A tryptophan stands in a helix of the large ribosomal subunit protein uL4 from an Acidobacteriota bacterium, with an arginine one turn away. Its indole ring offers a binder both a broad nonpolar face and a hydrogen-bond donor. This protein is the target, and the binder is a nanobody. All structures and binding effects described here come from computation, not from experiment.

Target sequence: MKIEMKNWTNKIVGEIDVPESVFAREVNEHLVWEVVRAYLASCRRGTHKTKERGEVAGTGAKPWKQKHTGRARAGHRRSPLWRSGGIVHGPRPRSYVMKVNKKARRAALRGVLSQRLAEGRILVLDTMELDGPKTKDFMKQLETLGIQGEKVLLVDGIENINLDLASRNRPELKMIDARSLNTYEVLNHRWIVATEGSVRSLVEVLS

Starting nanobody: EVQLVESGGGLVQAGGSLRLSCVASGIDYNSFFMAWYRQPPGNERDWVATIFMRIIKYADSVKGRFTVSRDNAKNTLYLQMNSLEPEDTATYYCWDYLKEIWGQGTLVTVSS

This is the structural model for those sequences.
């Protein structure tokens, strides 16, 4: 199947051929539920550093690393009951030990990517290179694409320093590389904007 | 930045109904993974219901009486409470699993 490829000026500049086995799958909502629950449980149980760096690309909005509590881990308060109530962790209908194998994670990711594509919410760009790191200039680029102000997951390589710097100050934006893309992040964003190279990498990983 | 605000609580007689709302404020808030909790007077917060995409799960004590729904255009999560009992008296909170934030709560009092 084919996906249109655009440039920063919102013009069609080509197309990319992708397998239906990756981008035309039905969503298994129960599987997606299990994958997301396991991911969130792992973030809460033993990876407080993941919340500091992984959930907010700019790192500036990480509540549990806040300086005032003196704790770099889950000791930080998030609500009036976060320390005293078990409710802070929310319901877990299954045990804390959740195992989801790689095949299940990939199947869930194929499904949610396919859903975003079917909704018309995947935008493929030939490049996401920016002239500089200024957030104001980057927001103009998003406006030209018609997605300024929306929750956007930006998929490009780690070498795109300008994109990282330009996007990290905005809570609605997150930059991630193709190898780190996961079901949670796809669901947490309304739009996916990916380079041609990132899409090809996703096809390799998910085939 | 993002806040959750519950409303719709009040005093109602046993057998009555109420509809609670939880409005999320913030730019382009995505609320696909949320819950309702309640805190009876002098007790801990108890789980009521969770919504994940189109999947909704309920605590046994509220099944068949409570219904969760969501209006994505308004960033609003609803809890329709029917056949209310005095044991349903509590402050009701919404919870967002992704943002890890609580609302301020809305008090529901069910009189006999």
């Amino acid at each position: 199947m084919k996906i249109e490829m655009k440039n920063w000026t919102n013009k069609i500049v080509g197309e990319i051929d992708v397998p239906e086995s990756v981008f035309a799958r039905e969503v298994n909502e129960h599987l997606v539920w299990e994958v997301v629950r396991a991911y969130l449980a792992s973030c809460r149980r033993g990876t407080h550093k993941t919340k500091e760096r992984g959930e907010v690309a700019g790192t500036g909005a990480k509540p549990w690393k806040q300086k005032h509590t003196g704790r770099a881990r889950a000791g930080h308060r998030r609500s009036p009951l976060w320390r005293s109530g078990g409710i802070v962790h929310g319901p877990r209908p299954r045990s804390y030990v959740m195992k989801v194998n790689k095949k299940a994670r990939r199947a869930a990711l194929r499904g949610v990517l396919s859903q975003r594509l079917a909704e018309g919410r995947i935008l493929v760009l030939d490049t996401m290179e920016l002239d500089g790191p200024k957030t104001k200039d980057f927001m103009k680029q998003l406006e030209t694409l018609g997605i300024q102000g929306e929750k956007v997951l930006l998929v490009d390589g780690i070498e795109n320093i300008n994109l990282d710097l330009a996007s990290r100050n905005r809570p609605e934006l997150k930059m991630i590389d193709a190898r780190s893309l996961n079901t949670y992040e796809v669901l947490n964003h309304r739009w996916i904007v990916a380079t041609e190279g990132s899409v090809r990498s996703l096809v390799e990983v998910l085939s | 930045e993002v806040q959750l605000v519950e409303s719709g609580g009040g005093l109602v007689q046993a057998g009555g109904s109420l509809r609670l709302s939880c409005v999320a404020s913030g730019i382009d808030y995505n609320s696909f993974f949320m819950a309702w909790y309640r805190q009876p007077p002098g007790n801990e917060r108890d789980w009521v219901a969770t919504i994940f995409m189109r999947i909704i799960k309920y605590a046994d004590s509220v099944k068949g009486r409570f219904t969760v729904s969501r209006d994505n255009a308004k960033n609003t999560l609803y809890l329709q409470m029917n056949s209310l009992e005095p044991e349903d008296t509590a402050t009701y909170y919404c919870w967002d699993y992704l943002k890890e934030i609580w609302g301020q709560g809305t008090l529901v009092t069910v009189s006999s």

Residues are numbered sequentially along each chain, without an antibody numbering scheme. The starting design, which has no reliably modelled pose, is the first running best.

## Candidate 1: K57E

K57E, in the binder's CDR2, leaves predicted binding about the same. The replacement reverses a charge, but neither version settles into a dependable position on the target, so no partner can be assigned to either side chain. It is not kept.

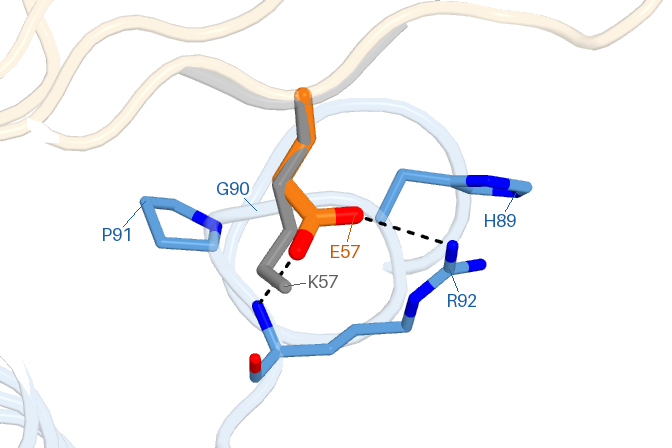
K57E near target His89 to Arg92, with the old binder overlaid on the new pose, the old side chain gray, the new one orange and target residues blue. The close-ups each come from a single predicted structure, whose polar contacts are dashed; the discussion ignores those that don't recur across predictions.

## Candidate 2: R54T

The predicted effect of R54T, also in CDR2, is neutral. A long cationic side chain gives way to a short polar one while the pose remains uncertain, and the running best stands.

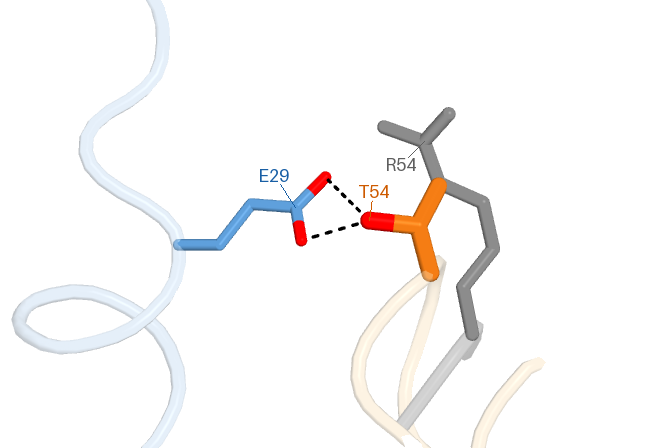
R54T with target Glu29.

## Candidate 3: M53D

With M53D in CDR2, the nanobody is predicted to bind worse. A carboxylate is much harder to bury than methionine's nonpolar chain. That may be the cost, though neither pose is firm enough to show it.

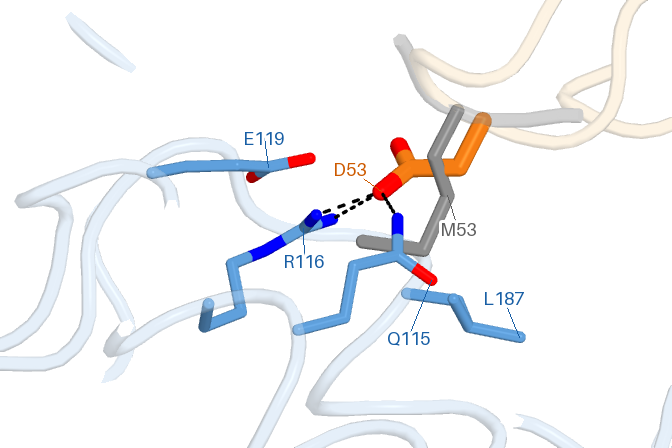
R116 aside, see below

## Candidate 4: N30S

N30S, in CDR1, makes no appreciable difference to the modelled interface. The binder's Ser30 rests against target Asn188, whereas the original asparagine has no dependable placement. This contact brings no overall gain, and Asn30 stays.

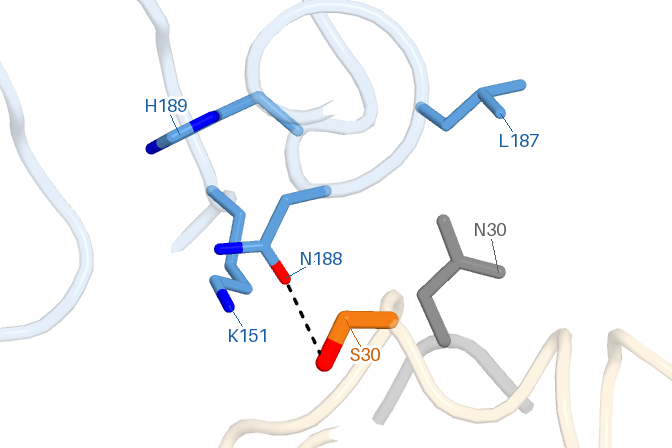
N30S with target Lys151, Leu187, Asn188 and His189.

## Candidate 5: M53F

Predicted binding is weaker with M53F. Phenylalanine preserves the nonpolar character of this CDR2 position but is wider and more rigid. The pose is unresolved before and after, so a poor fit of the ring is only a possibility.

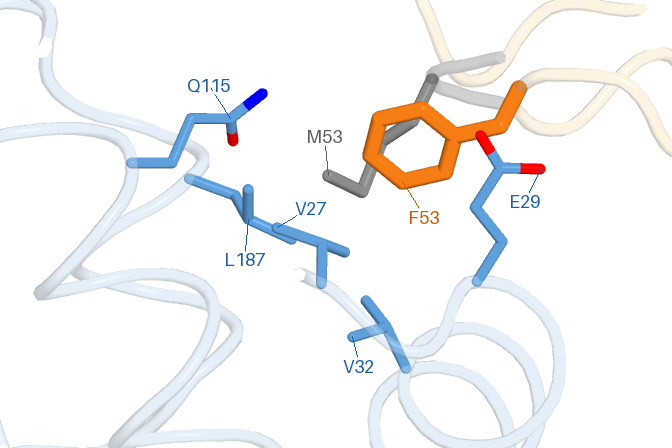
M53F with target Val27, Glu29, Val32, Gln115 and Leu187.

## Candidate 6: R54Y and K99H

Pairing R54Y in CDR2 with K99H in CDR3 gives a candidate that is inferior by the score. Two positively charged side chains become largely neutral rings. With no settled pose and no test of either replacement alone, the loss cannot be assigned to one of them.

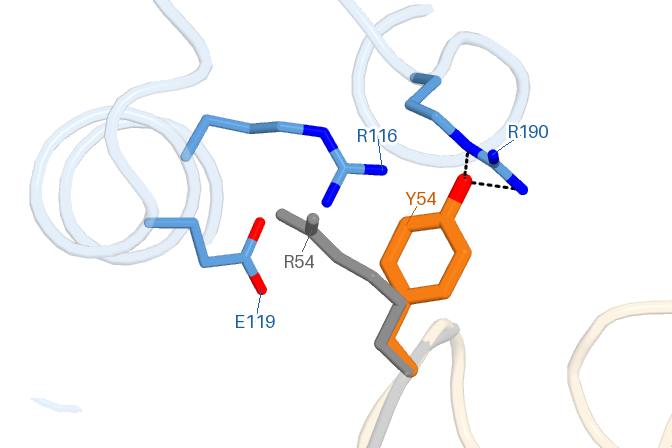
R54Y near target Arg116, Glu119 and Arg190, with the old binder overlaid on the new pose.

## Candidate 7: D28T

D28T leaves the modelled interface essentially unchanged. Removing this negative charge from CDR1 does not give the binder a defined position, and the replacement is set aside.

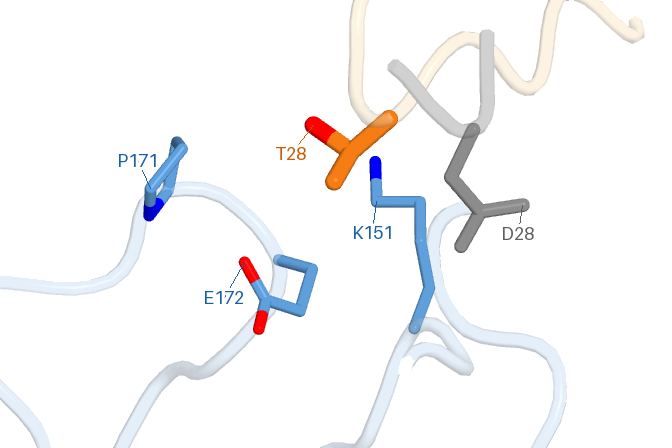
D28T near target Lys151, Pro171 and Glu172, with the old binder overlaid on the new pose.

## Candidate 8: M53L

The M53L candidate is predicted to bind about as well as the running best, which keeps its methionine. The pose is still uncertain. Taken with aspartate and phenylalanine, however, leucine suggests that binder position 53 prefers a medium-sized, nonpolar side chain without a ring.

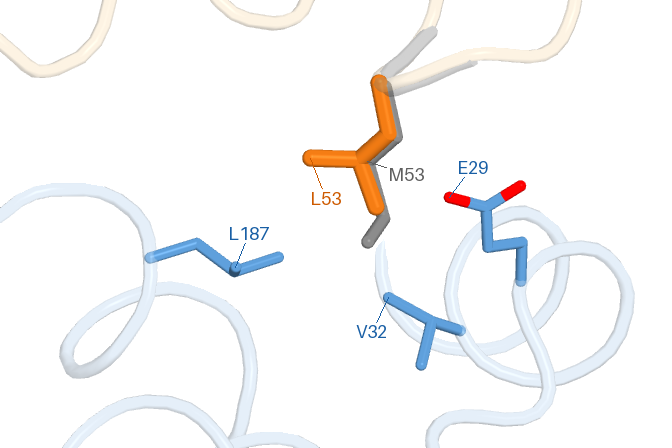
M53L near target Glu29, Val32 and Leu187, with the old binder overlaid on the new pose.

## Candidate 9: D28I

D28I is level with the running best by the score. The new CDR1 isoleucine only grazes target Lys151, where the aspartate had no reliable placement. Neither a polar nor a nonpolar replacement has mattered here, and Asp28 remains.

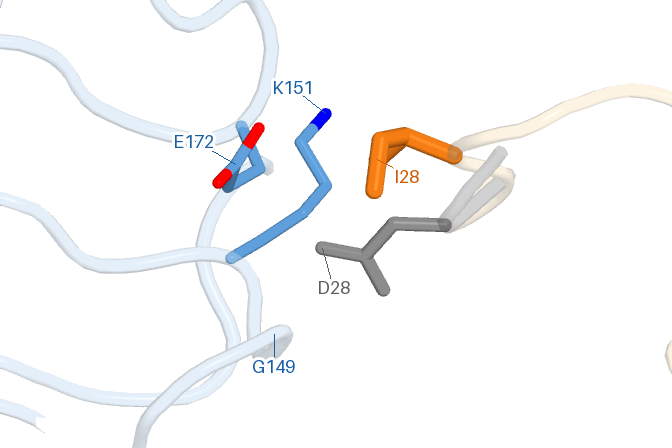
D28I near target Gly149, Lys151 and Glu172, with the old binder overlaid on the new pose.

## Candidate 10: L98F

With L98F in CDR3, the modelled interface improves. The leucine had no defined seat, but the binder's Phe98 lies against Tyr184, Leu187 and Asn188 on one target helix. A flat ring can cover more of such a surface than leucine can, which plausibly helps anchor the nanobody. This candidate becomes the running best.

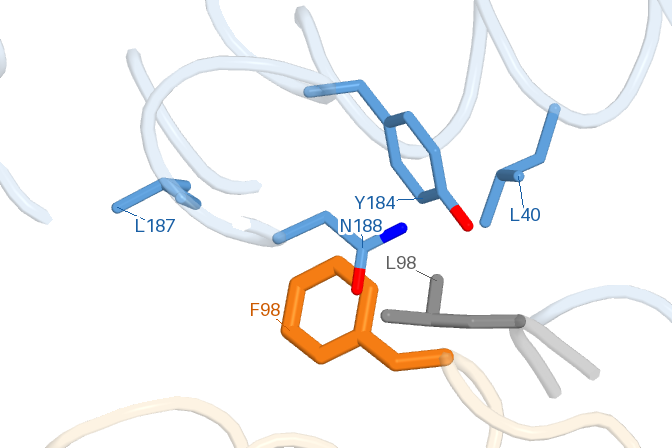
L98F with target Leu40, Tyr184, Leu187 and Asn188.

## Candidate 11: F32S and K57E

Adding F32S in CDR1 and K57E in CDR2 makes predicted binding much stronger. The pose shifts. The binder's Phe32 had leaned on target Leu187, while Ser32 makes no lasting contact. Lys57 had only brushed target Trp33, but Glu57 packs against it, forms a hydrogen bond with it and makes a salt bridge to target Arg37.

A carboxylate suits this spot, since it can accept a hydrogen bond from the indole and pair with an arginine that would repel lysine. Yet K57E alone did nothing in the starting design, and F32S is never tested separately. The gain therefore belongs to the pair, and both replacements are carried forward.

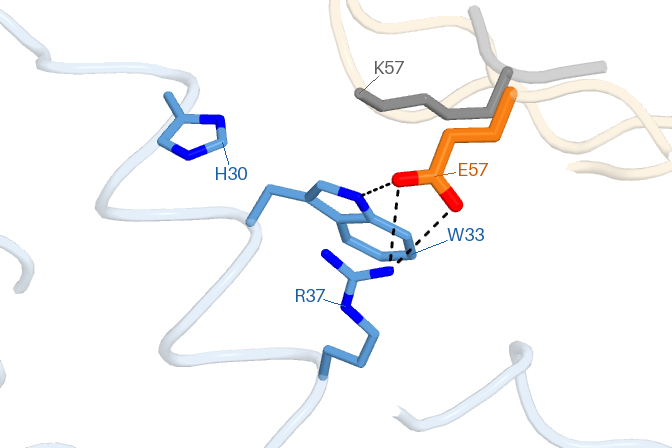
K57E with target His30, Trp33 and Arg37.

## Candidate 12: I55L

The modelled interface deteriorates with I55L in CDR2. Both isomers pack against target Glu29, His30 and Trp33, so the contacts do not explain the difference. The pose moves, which hints that the exact shape of the side chain matters. The binder keeps Ile55.

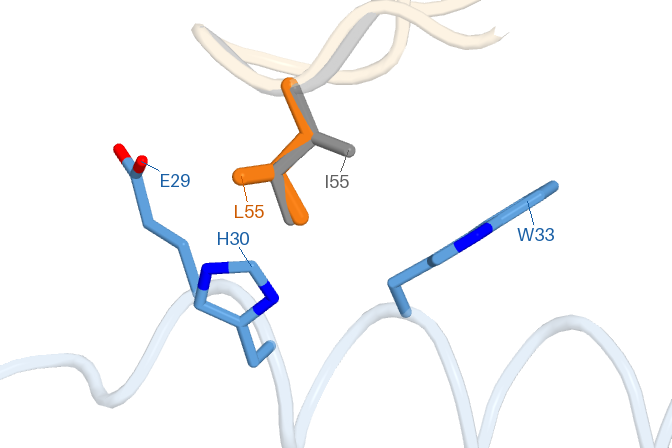
I55L near target Glu29, His30 and Trp33, with the old binder overlaid on the new pose.

## Candidate 13: S31N

S31N, in CDR1, has a positive predicted effect. Neither serine nor asparagine touches the target consistently, and the changes appear elsewhere. The backbones of binder Arg54 and Tyr97 gain hydrogen bonds to target Glu29 and Tyr184, respectively, while binder Trp95 loses one to the backbone of target Pro91. The benefit seems indirect, perhaps through the way the loops settle. Asn31 joins the running best.

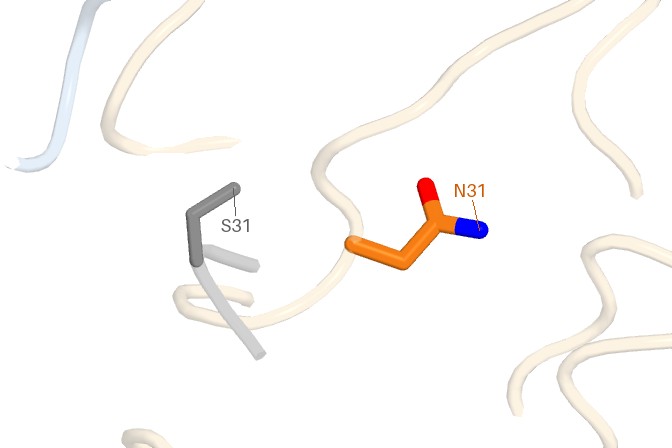
S31N, with the old binder overlaid on the new pose and no target residue close enough to be drawn.

## Candidate 14: E100R

The candidate carrying E100R in CDR3 is predicted to bind far worse. The binder's Glu100 packs against Val88 and His89 in a target loop and forms a hydrogen bond with the His89 backbone. Arginine gives up these contacts and makes only glancing ones with target Leu40 and Tyr184. The pose shifts, and the backbone hydrogen bond from binder Arg54 to target Glu29 also disappears.

Glutamate can accept a hydrogen bond from a backbone NH, which arginine's side chain cannot. A positive charge is probably also unwelcome beside a loop bearing target Arg92 and Arg94. Glu100 is retained.

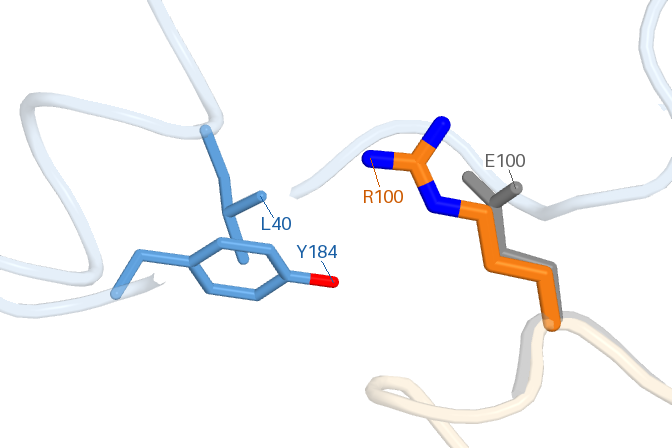
E100R near target Leu40 and Tyr184, with the old binder overlaid on the new pose.

## Candidate 15: I55T

I55T has a large negative predicted effect. Where the CDR2 isoleucine covers target Glu29, His30 and Trp33, threonine scarcely reaches Glu29. As the pose changes, binder Met53 comes away from target Leu187, and binder Glu100 loses its packing and hydrogen bond with target His89.

Threonine has isoleucine's branching without its nonpolar bulk, and leucine has the bulk with different branching. Both fall short, so the position appears to need the two features together.

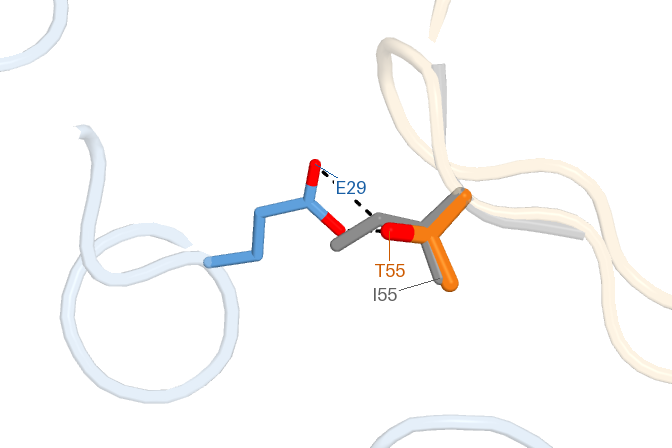
I55T near target Glu29, with the old binder overlaid on the new pose.

## Candidate 16: R54G

R54G, in CDR2, is inferior by the score. Glycine keeps the backbone hydrogen bond to target Glu29 but has no side chain for the salt bridge that arginine makes there. The pose shifts, costing binder Tyr97 its backbone hydrogen bond to target Tyr184 and binder Glu100 its packing against target His89.

The missing charge pair and a looser loop may both contribute. R54T was neutral earlier, but in a design with no settled pose, where the arginine may have had no steady partner.

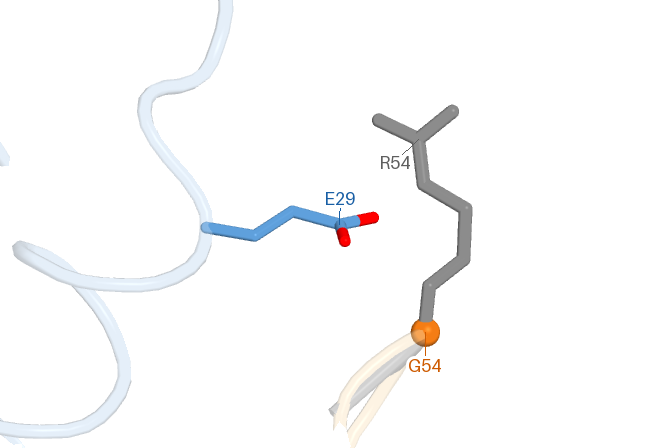
R54G near target Glu29, with the old binder overlaid on the new pose.

## The resulting design

The best design overall is candidate 13, which carries S31N, F32S, K57E and L98F. It is predicted to bind far better than the starting nanobody, and its interface is modelled with confidence.

Final nanobody: EVQLVESGGGLVQAGGSLRLSCVASGIDYNNSFMAWYRQPPGNERDWVATIFMRIIEYADSVKGRFTVSRDNAKNTLYLQMNSLEPEDTATYYCWDYFKEIWGQGTLVTVSS

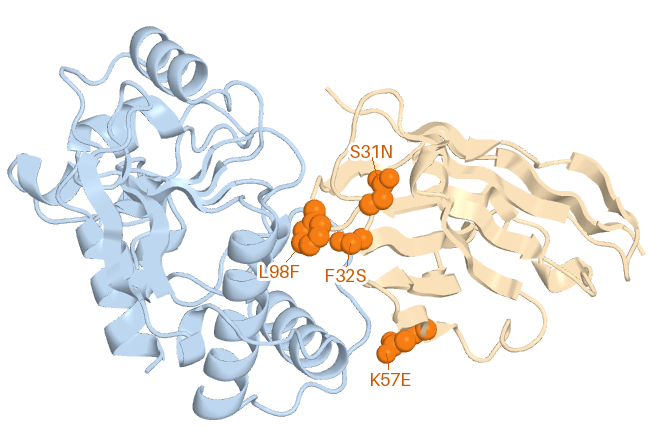
The whole final complex, with the target pale blue, the binder pale orange and the side chains that differ from the start as orange spheres.

## What this target wants

The predictions favor a binder that surrounds target Trp33. Binder Phe33, Thr50, Phe52 and Ile55 all pack against it, with isoleucine preferred at 55. Acidic binder residue Glu57 engages both Trp33 and Arg37, although its benefit appears only together with Ser32. Nearby, target Glu29 is suited by a cation at binder position 54.

On the second target helix, the predictions favor an aromatic ring at binder position 98, against Tyr184, Leu187 and Asn188. Target Leu187 also takes a flexible nonpolar side chain at binder position 53. Along the target loop from Val88 to Pro93, binder Glu100 holds the His89 backbone, while binder Tyr37, Trp95, Tyr97 and Trp102 supply aromatic packing that no replacement tests. Asparagine at binder position 31 seems to help indirectly.

In the binder, the predictions argue most strongly against arginine at 100 and threonine at 55. They also disfavor leucine at 55, glycine at 54, and aspartate or phenylalanine at 53.